The target was a universal stress protein from Actinomycetes.

Target sequence: MDAQRTVLVGTDGSASSFTAVERAARLAADTRADLVIVCAYQPLSGPELVRAQEELGEEAYQVVGSAPAEESLRAARARAEAQGAAHVQLRAVEGDPVTVLVRVARECSADLLVVGNRGLRSLAGRLLGSVPADVARKAGVDVLIVHTT

Starting binder sequence: SNLNFPEDDPELKKFVKKAEKKAKNYAGDKKAFRKFIREVRKYLKKKGVSTSDRKKFALLLIAIQRGEV

Computed backbone of the complex, before any changes:
Amino acid sequence: MDAQRTVLVGTDGSASSFTAVERAARLAADTRADLVIVCAYQPLSGPELVRAQEELGEEAYQVVGSAPAEESLRAARARAEAQGAAHVQLRAVEGDPVTVLVRVARECSADLLVVGNRGLRSLAGRLLGSVPADVARKAGVDVLIVHTT
Amino acid sequence: SNLNFPEDDPELKKFVKKAEKKAKNYAGDKKAFRKFIREVRKYLKKKGVSTSDRKKFALLLIAIQRGEV
């Protein structure tokens, strides 16, 4: 082991994405790699934000800014630590999920990018152009697609 | 709706449809609506729904109770 390796995993806060987090964490622990967990988020437009705050009051936290992503990242960190990952970093990053994953992979010089297979299958049958497929084409690093069903 | 909920969870689909129908009942009552939204969020989180989809659904329920959809 002559260089520190980095495993990057994306989460959207779903139960299936946490399965991918656990697999990535096990790989990081087994190889003594750093683990970076990233959650992309897209804030509301100005008018949408005002409307949501007016209607939700105290409950607006679930739709405002990076707060929902940060909640998901804390849950993902707990799962990663339970799998033995020792060096876990969390990134809440504004943007489209594919763009964010590819950018963070470059910024942290990831050796492996882990995503769940749920993005290959969606409620509307959106298999083509899904996050895992687009990530695999654009990442420029090895990609592991975890079976999460 | 075009929300990205798991297709293979009929209990979740049933809950979502019921919540959409119920949202109309809270027009003009923000306190009751916020309590309802909190309960919906807790259920969706328990069912493992993504943060993005939970957000989209909350926004949809806002639109429904306002009569905008």

Nothing was measured in the lab, so every structure and outcome here is a model's prediction.

Round 1 made the swap Ser52Glu in the binder's third helix, where the serine only grazed the target's Asp12. Predicted affinity increased, and this became the parent sequence. Glu52 hydrogen-bonded to the backbone of target Gln42, which its longer side chain probably brought within reach. The binder's Arg66 also gained a salt bridge to target Glu54.

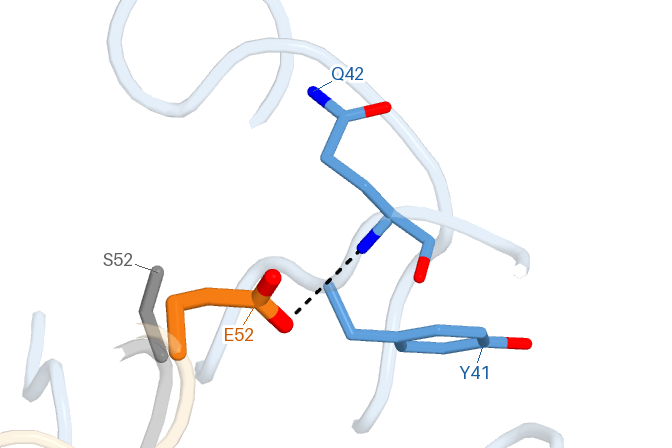
Ser52Glu beside target Tyr41 and Gln42, with the old side chain in gray, the new one in orange and target residues in blue. These views use one predicted model apiece and draw its polar contacts as dashes; a bond that most other predictions lack is treated as absent in the text.

Round 2 tried Asn4Glu/Ile62Val/Gln65Val. Asn4 had no stable contact, while on the third helix Ile62 lay against the target's Ala52, Glu55 and Leu56, and Gln65 hydrogen-bonded to that glutamate. The design ranked about level with the parent sequence, which was kept. Glu4 met target Leu123, the smaller Val62 lost Ala52, and Val65 rested against Glu55. The hydrogen bond seemed dispensable, although opposing effects could have cancelled.

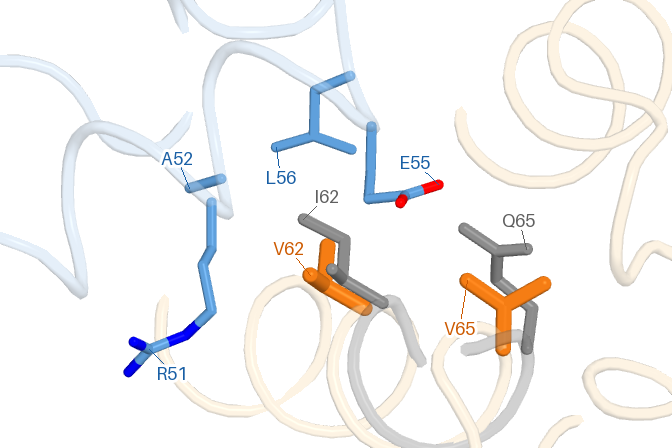
Ile62Val and Gln65Val with target Arg51, Ala52, Glu55 and Leu56.

Round 3 tested Arg41Lys alone. This second-helix arginine touched the target's Gln62 and formed a salt bridge with its Glu71. Predicted affinity was essentially unchanged, and the swap was not kept. Lys41 hydrogen-bonded to the Gln62 backbone in place of those contacts, suggesting that either long, basic residue could serve here.

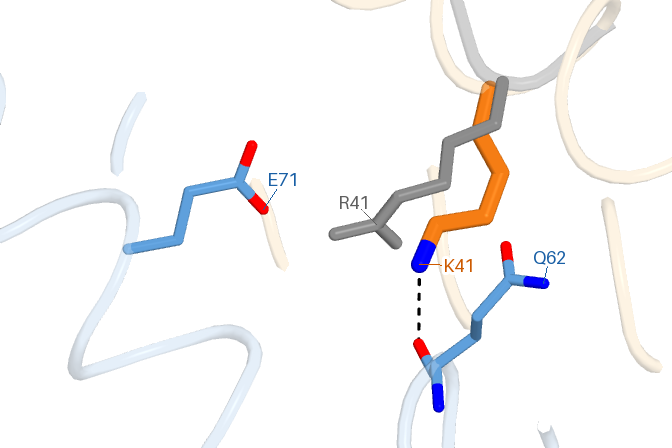
Arg41Lys with target Gln62 and Glu71.

Round 4 combined Leu60His/Ala63Leu/Gln65Val on the third helix. Of the old residues, only Gln65 held a steady contact, its hydrogen bond to target Glu55. The variant was predicted to bind more tightly and became the parent sequence. His60 made no lasting contact, but Leu63 reached the target's Arg51 and Val65 lay against Glu55. Long charged side chains have nonpolar stems, and covering these may have helped, though no swap was isolated.

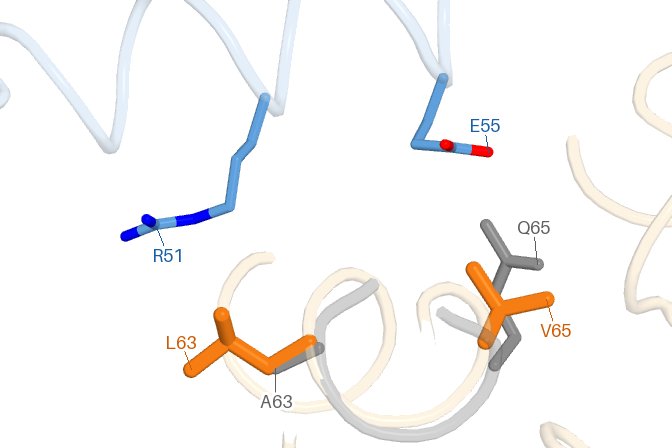
Gln65Val and Ala63Leu with target Arg51 and Glu55.

Round 5 introduced Arg34Leu/Arg41Ser/Leu59Val. Arg34, on the second helix, hydrogen-bonded to the backbone of target Glu55 and Leu56 and leaned on the latter. Arg41 contacted target Gln62 and Glu71, and Leu59 touched target Leu44 and Val63. The design ranked lower and was dropped. Leu34 packed against Leu56, Glu59 and Val63 without hydrogen bonds, Ser41 lost contact, and Val59 kept only Leu44. Salt bridges from the binder's Arg38 and Lys45 also vanished, so the extra packing probably could not repay the polar losses.

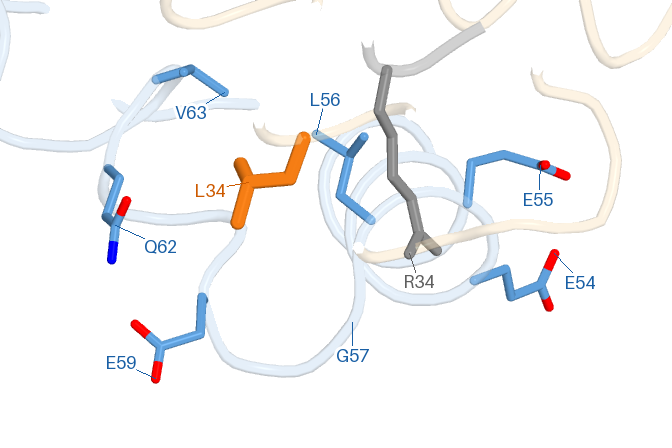
Arg34Leu with target Glu54 to Gly57, Glu59, Gln62 and Val63.

In round 6 the swaps were Pro6Ile/Lys30Pro/Glu68Gln. Lys30, on the second helix, rested on target Glu55, while the loop residues Pro6 and Glu68 brushed target Arg121 and Arg51, respectively. Predicted affinity decreased sharply, and the parent sequence stayed. Ile6 and Pro30 had no stable contacts, and Gln68 remained marginal. So little lost contact hardly explains the drop; proline, which lacks a backbone NH, may have disturbed the helix.

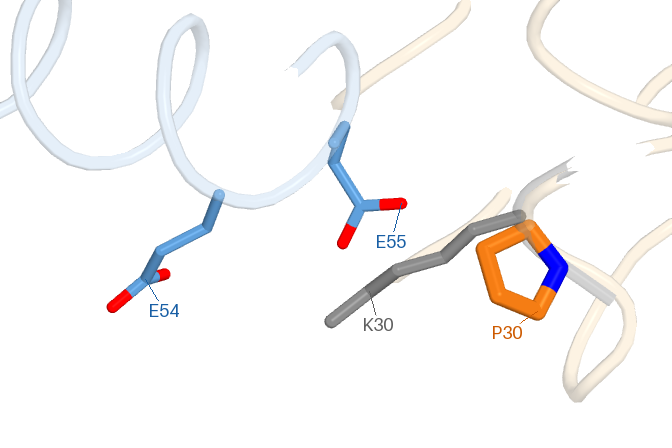
Lys30Pro with target Glu54 and Glu55.

Round 7 applied Phe33Asp/Glu52Tyr/Ala58Ser. Phe33 covered the target's Glu55 and Leu56, Glu52 bonded to its Gln42 backbone, and Ala58 skimmed its Val63. By the model, this design was far less likely to bind, and it was discarded. Its placement was too uncertain to assign contacts. Replacing an aromatic ring with a negative charge beside a leucine and a glutamate was a plausible cause, but the other swaps could have contributed.

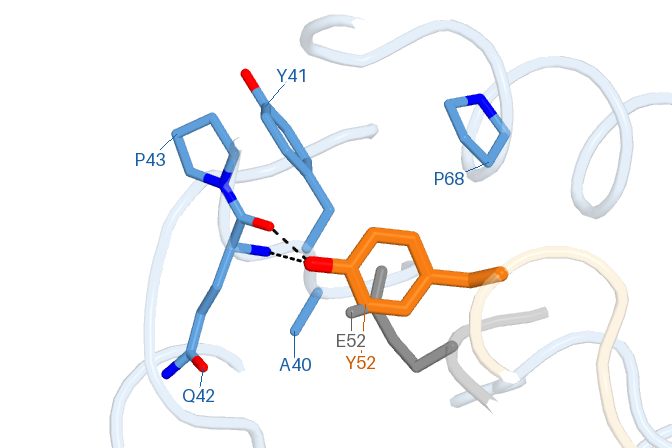
Glu52Tyr with target Ala40 to Pro43 and Pro68.

Round 8 brought in Leu3Phe/Arg41Lys/Ala58Ile. Leu3 had no regular target contact, Arg41 met target Gln62 and Glu71, and Ala58 hardly reached target Val63. Predicted affinity was higher, making this the parent sequence. Phe3 stayed out of the interface, Lys41 kept the Glu71 salt bridge, and Ile58 packed against Val63. Since Arg41Lys had been neutral alone, the added hydrophobic contact at 58 was the likeliest explanation, though it was not tested separately.

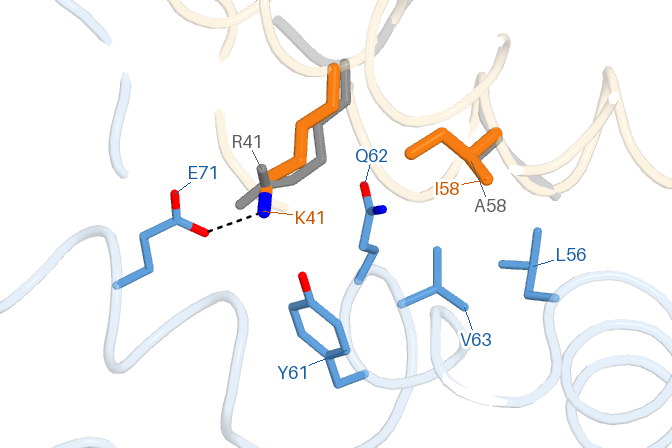
Arg41Lys and Ala58Ile with target Leu56, Tyr61, Gln62, Val63 and Glu71.

Round 9 tried Arg34Gln/Glu52Arg/Arg66Lys. Arg34 bonded to the backbone of target Glu55 and Leu56, and Glu52 now simply touched target Gln42. Arg66, on the third helix, lay against the target's Arg51 despite their like charges and formed salt bridges with its Glu54 and Glu55. The variant was predicted to bind more weakly and was set aside. Gln34 and Lys66 preserved those contacts, but Arg52 left Gln42 and only grazed target Asp12. That loss may have mattered, as may the broken salt bridge between binder Lys30 and target Glu55.

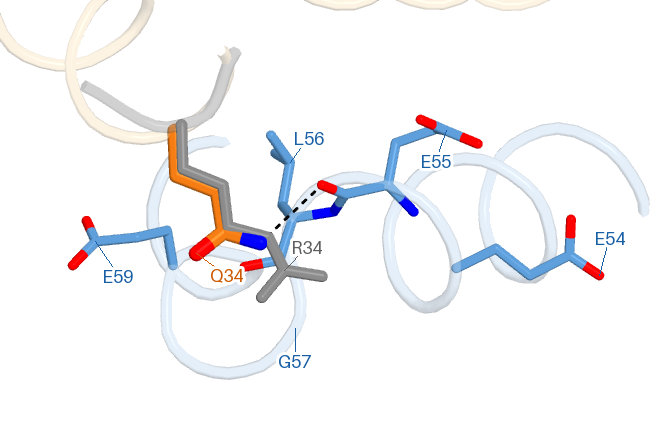
Arg34Gln with target Glu54 to Gly57 and Glu59.

Round 10 made the swaps Gly48His/Ile62Leu/Arg66Glu. Gly48, in the loop between the second and third helices, shared a backbone hydrogen bond with target Ala15. Ile62 sat among target Arg51, Ala52, Glu55 and Leu56, and Arg66 bridged to target Glu54 and Glu55. The design ranked far lower and was not kept. His48 touched Ala15 without the hydrogen bond, and Leu62 kept the same neighbours. Glu66 paired with Arg51 but faced both glutamates, a repulsion that probably outweighed the new bridge.

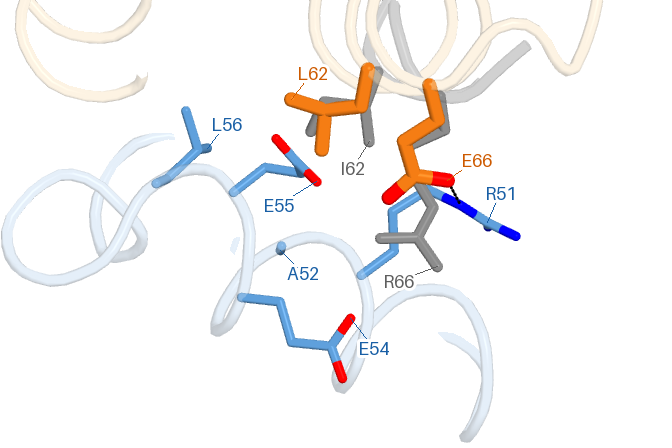
Ile62Leu and Arg66Glu with target Arg51, Ala52 and Glu54 to Leu56.

Round 11 changed the third helix with Glu52Asp/Lys55Arg/Arg66Pro. Glu52 touched target Gln42, Lys55 bonded to that residue's backbone and lay along target Val63 and Pro68, and Arg66 paired with target Glu54 and Glu55. Predicted affinity fell steeply, leaving the parent sequence in place. The shorter Asp52 lost Gln42, Arg55 added a bond to the Val63 backbone but left Pro68, and Pro66 merely touched Glu55. Losing the salt bridges and putting proline in a helix were both likely costs.

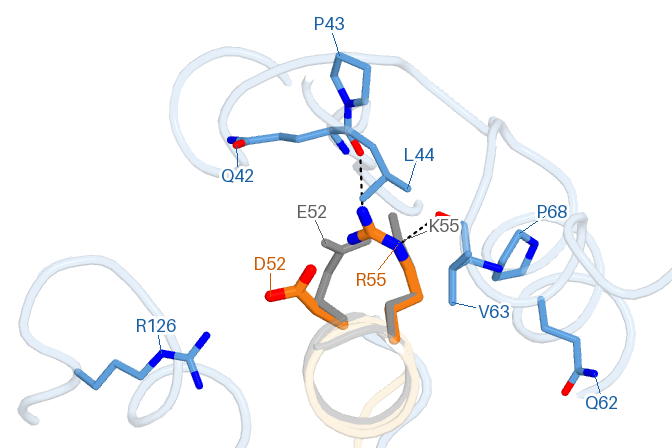
Lys55Arg and Glu52Asp with target Gln42 to Leu44, Gln62, Val63, Pro68 and Arg126.

Round 12 tested Arg34Ile/Ile62Leu/Arg66Ile. The two arginines made hydrogen bonds or salt bridges along the target's Glu54 to Leu56, and Ile62 packed against the same stretch, plus target Arg51 and Ala52. The model rated the variant much less likely to bind, and it was dropped. The binder shifted position, with Ile34 touching only Leu56, and Leu62 and Ile66 only Arg51 and Glu55. Nonpolar side chains apparently could not replace the arginines' polar anchoring.

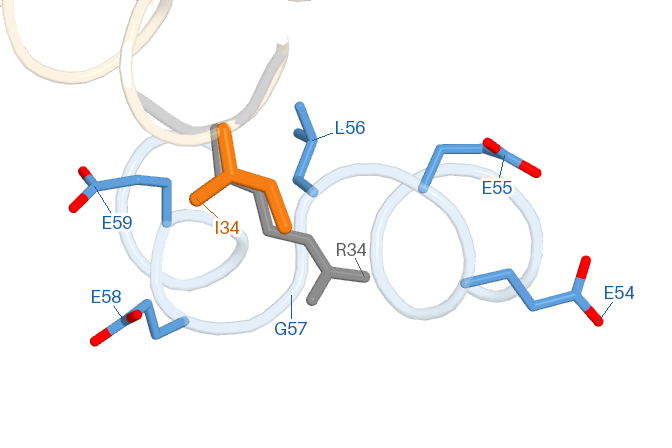
Arg34Ile with target Glu54 to Glu59.

Round 13 altered the N-terminal loop with Asn4Ser/Pro6Tyr/Glu7Leu. Asn4 had no stable partner, Pro6 brushed target Arg121, and Glu7 formed a salt bridge with target Arg118. Predicted affinity held roughly steady, and the parent sequence was retained. None of the new residues kept a contact, so this loop, salt bridge included, probably contributed little.

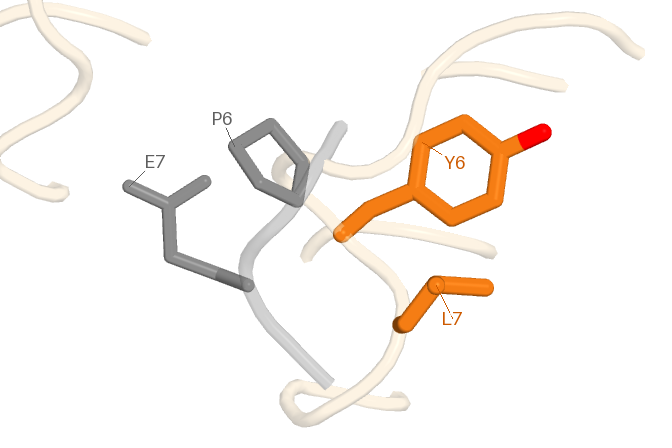
Glu7Leu and Pro6Tyr, with the old binder laid onto the new pose and no target residue close enough to draw.

Round 14 combined Pro6Gln/Leu63Tyr/Arg66His. Pro6 lay at the fringe of target Arg121, Leu63 rested on target Arg51, and Arg66 bridged to target Glu54 and Glu55. The design was predicted to bind far more weakly and was discarded. Gln6 stayed peripheral, Tyr63 lost Arg51, and His66 hydrogen-bonded to Glu55 without either salt bridge. Shorter and mostly uncharged, histidine was probably a poor match for the acidic pair, and the lost packing at 63 may have added to the cost.

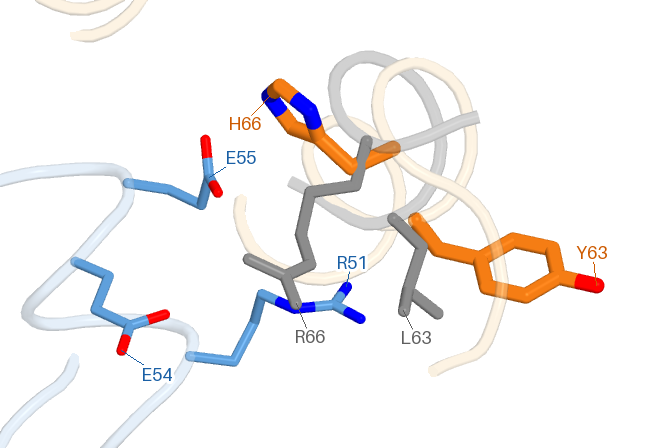
Arg66His and Leu63Tyr with target Arg51, Glu54 and Glu55.

Round 15 made the single swap Lys45His, replacing a second-helix lysine that formed a salt bridge with target Glu71. It ranked about the same and was not carried forward. His45 scarcely reached the glutamate. The bridge thus looked expendable, perhaps because the binder's Lys41 also paired with Glu71.

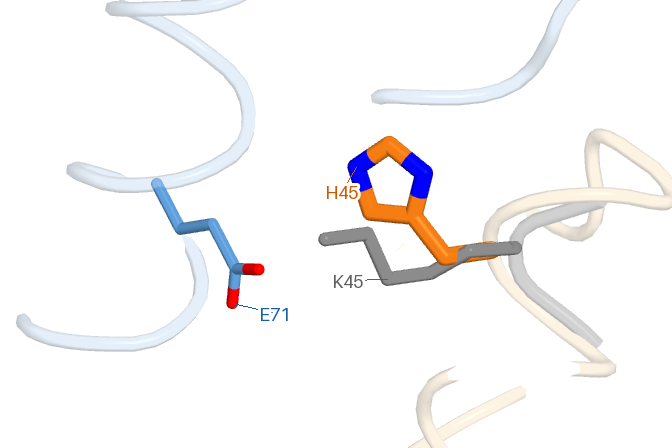
Lys45His with target Glu71.

Round 16 introduced Glu7His/Arg34Gln/Leu59Tyr. Glu7 paired with target Arg118, Arg34 bonded to the backbone of target Glu55 and Leu56, and Leu59 touched target Leu44 and Glu48. Predicted affinity was lower, so the parent sequence stood. His7 lost a bridge that had seemed dispensable in round 13, and Gln34 again kept the backbone bonds. Tyr59 traded Leu44 for target Arg51, which the binder's Leu63 no longer touched. The bulky ring may have disrupted that packing, or the missing charge at 34 may have counted.

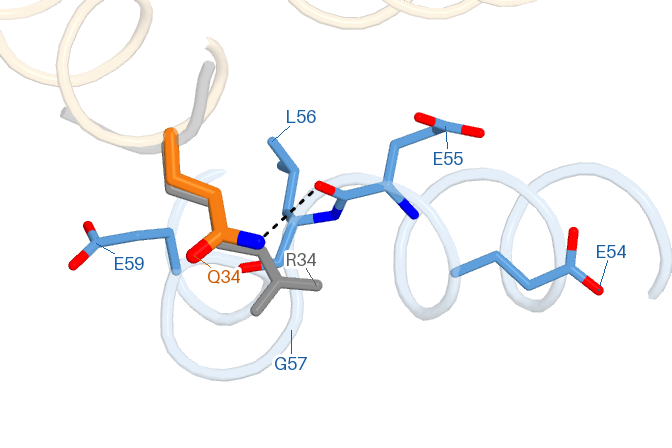
Arg34Gln with target Glu54 to Gly57 and Glu59.

Round 17 applied Arg34Met/Gly48Ser/Arg54Asn. Arg34 bonded to the backbone of target Glu55 and Leu56, Gly48 bonded to that of target Ala15, and Arg54 skimmed target Gly13 and Ser72. The design ranked far below the parent sequence and was dropped. Met34 packed against target Leu56 and Glu59 without hydrogen bonds, Ser48 kept its backbone bond, and Asn54 made no steady contact. The lost bonds at 34 probably hurt, though the loop may also have needed glycine's flexibility.

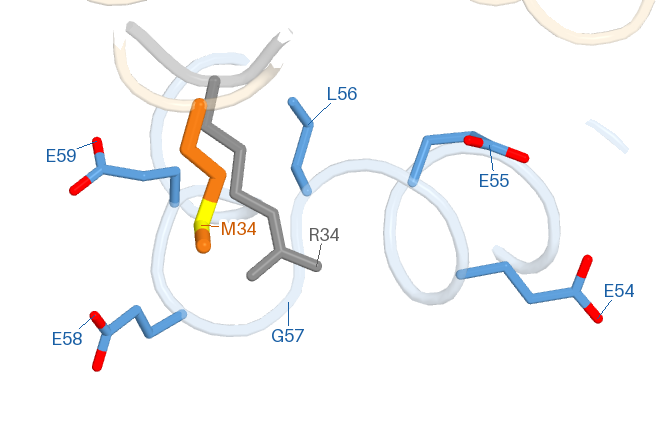
Arg34Met with target Glu54 to Glu59.

The best design overall came from round 8 and carried Leu3Phe/Arg41Lys/Ser52Glu/Ala58Ile/Leu60His/Ala63Leu/Gln65Val. It ranked far higher than the starting binder, with a confidently predicted interface.

Final binder sequence: SNFNFPEDDPELKKFVKKAEKKAKNYAGDKKAFRKFIREVKKYLKKKGVSTEDRKKFILHLILIVRGEV

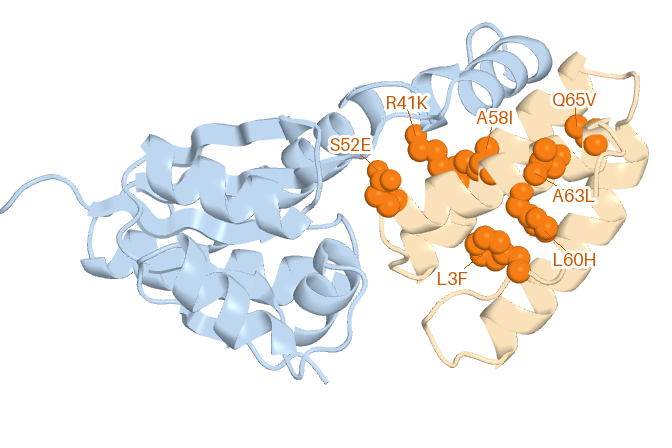
The final complex, with the target in pale blue, the binder in pale orange and the side chains that differ from the start as orange spheres.

The predictions favored a binder that gripped the target's Arg51 to Leu56 stretch with both packing and polar contacts. Binder Arg66 paired with target Glu54 and Glu55, and binder Arg34 hydrogen-bonded to the neighbouring backbone. Every design that replaced either ranked lower, although each carried other swaps too. Around them, the model favored nonpolar binder side chains: Phe33 and Ile62 on target Leu56, Ile58 on target Val63, Leu59 on target Leu44, and Leu63 on target Arg51.

Elsewhere, glutamate at binder position 52, beside target Gln42, was the only gain traced to a single swap. Lysine or arginine at 41 suited target Glu71. The best design also kept Gly48, Thr51 and Lys55, which bonded to the backbone of target Ala15, Asp12 and Gln42, respectively. Binder positions 4, 6, 7 and 45 looked tolerant of change. The predictions argued against prolines in the contacting helices, acidic residues at 33 or 66, and trading either key arginine for a nonpolar side chain.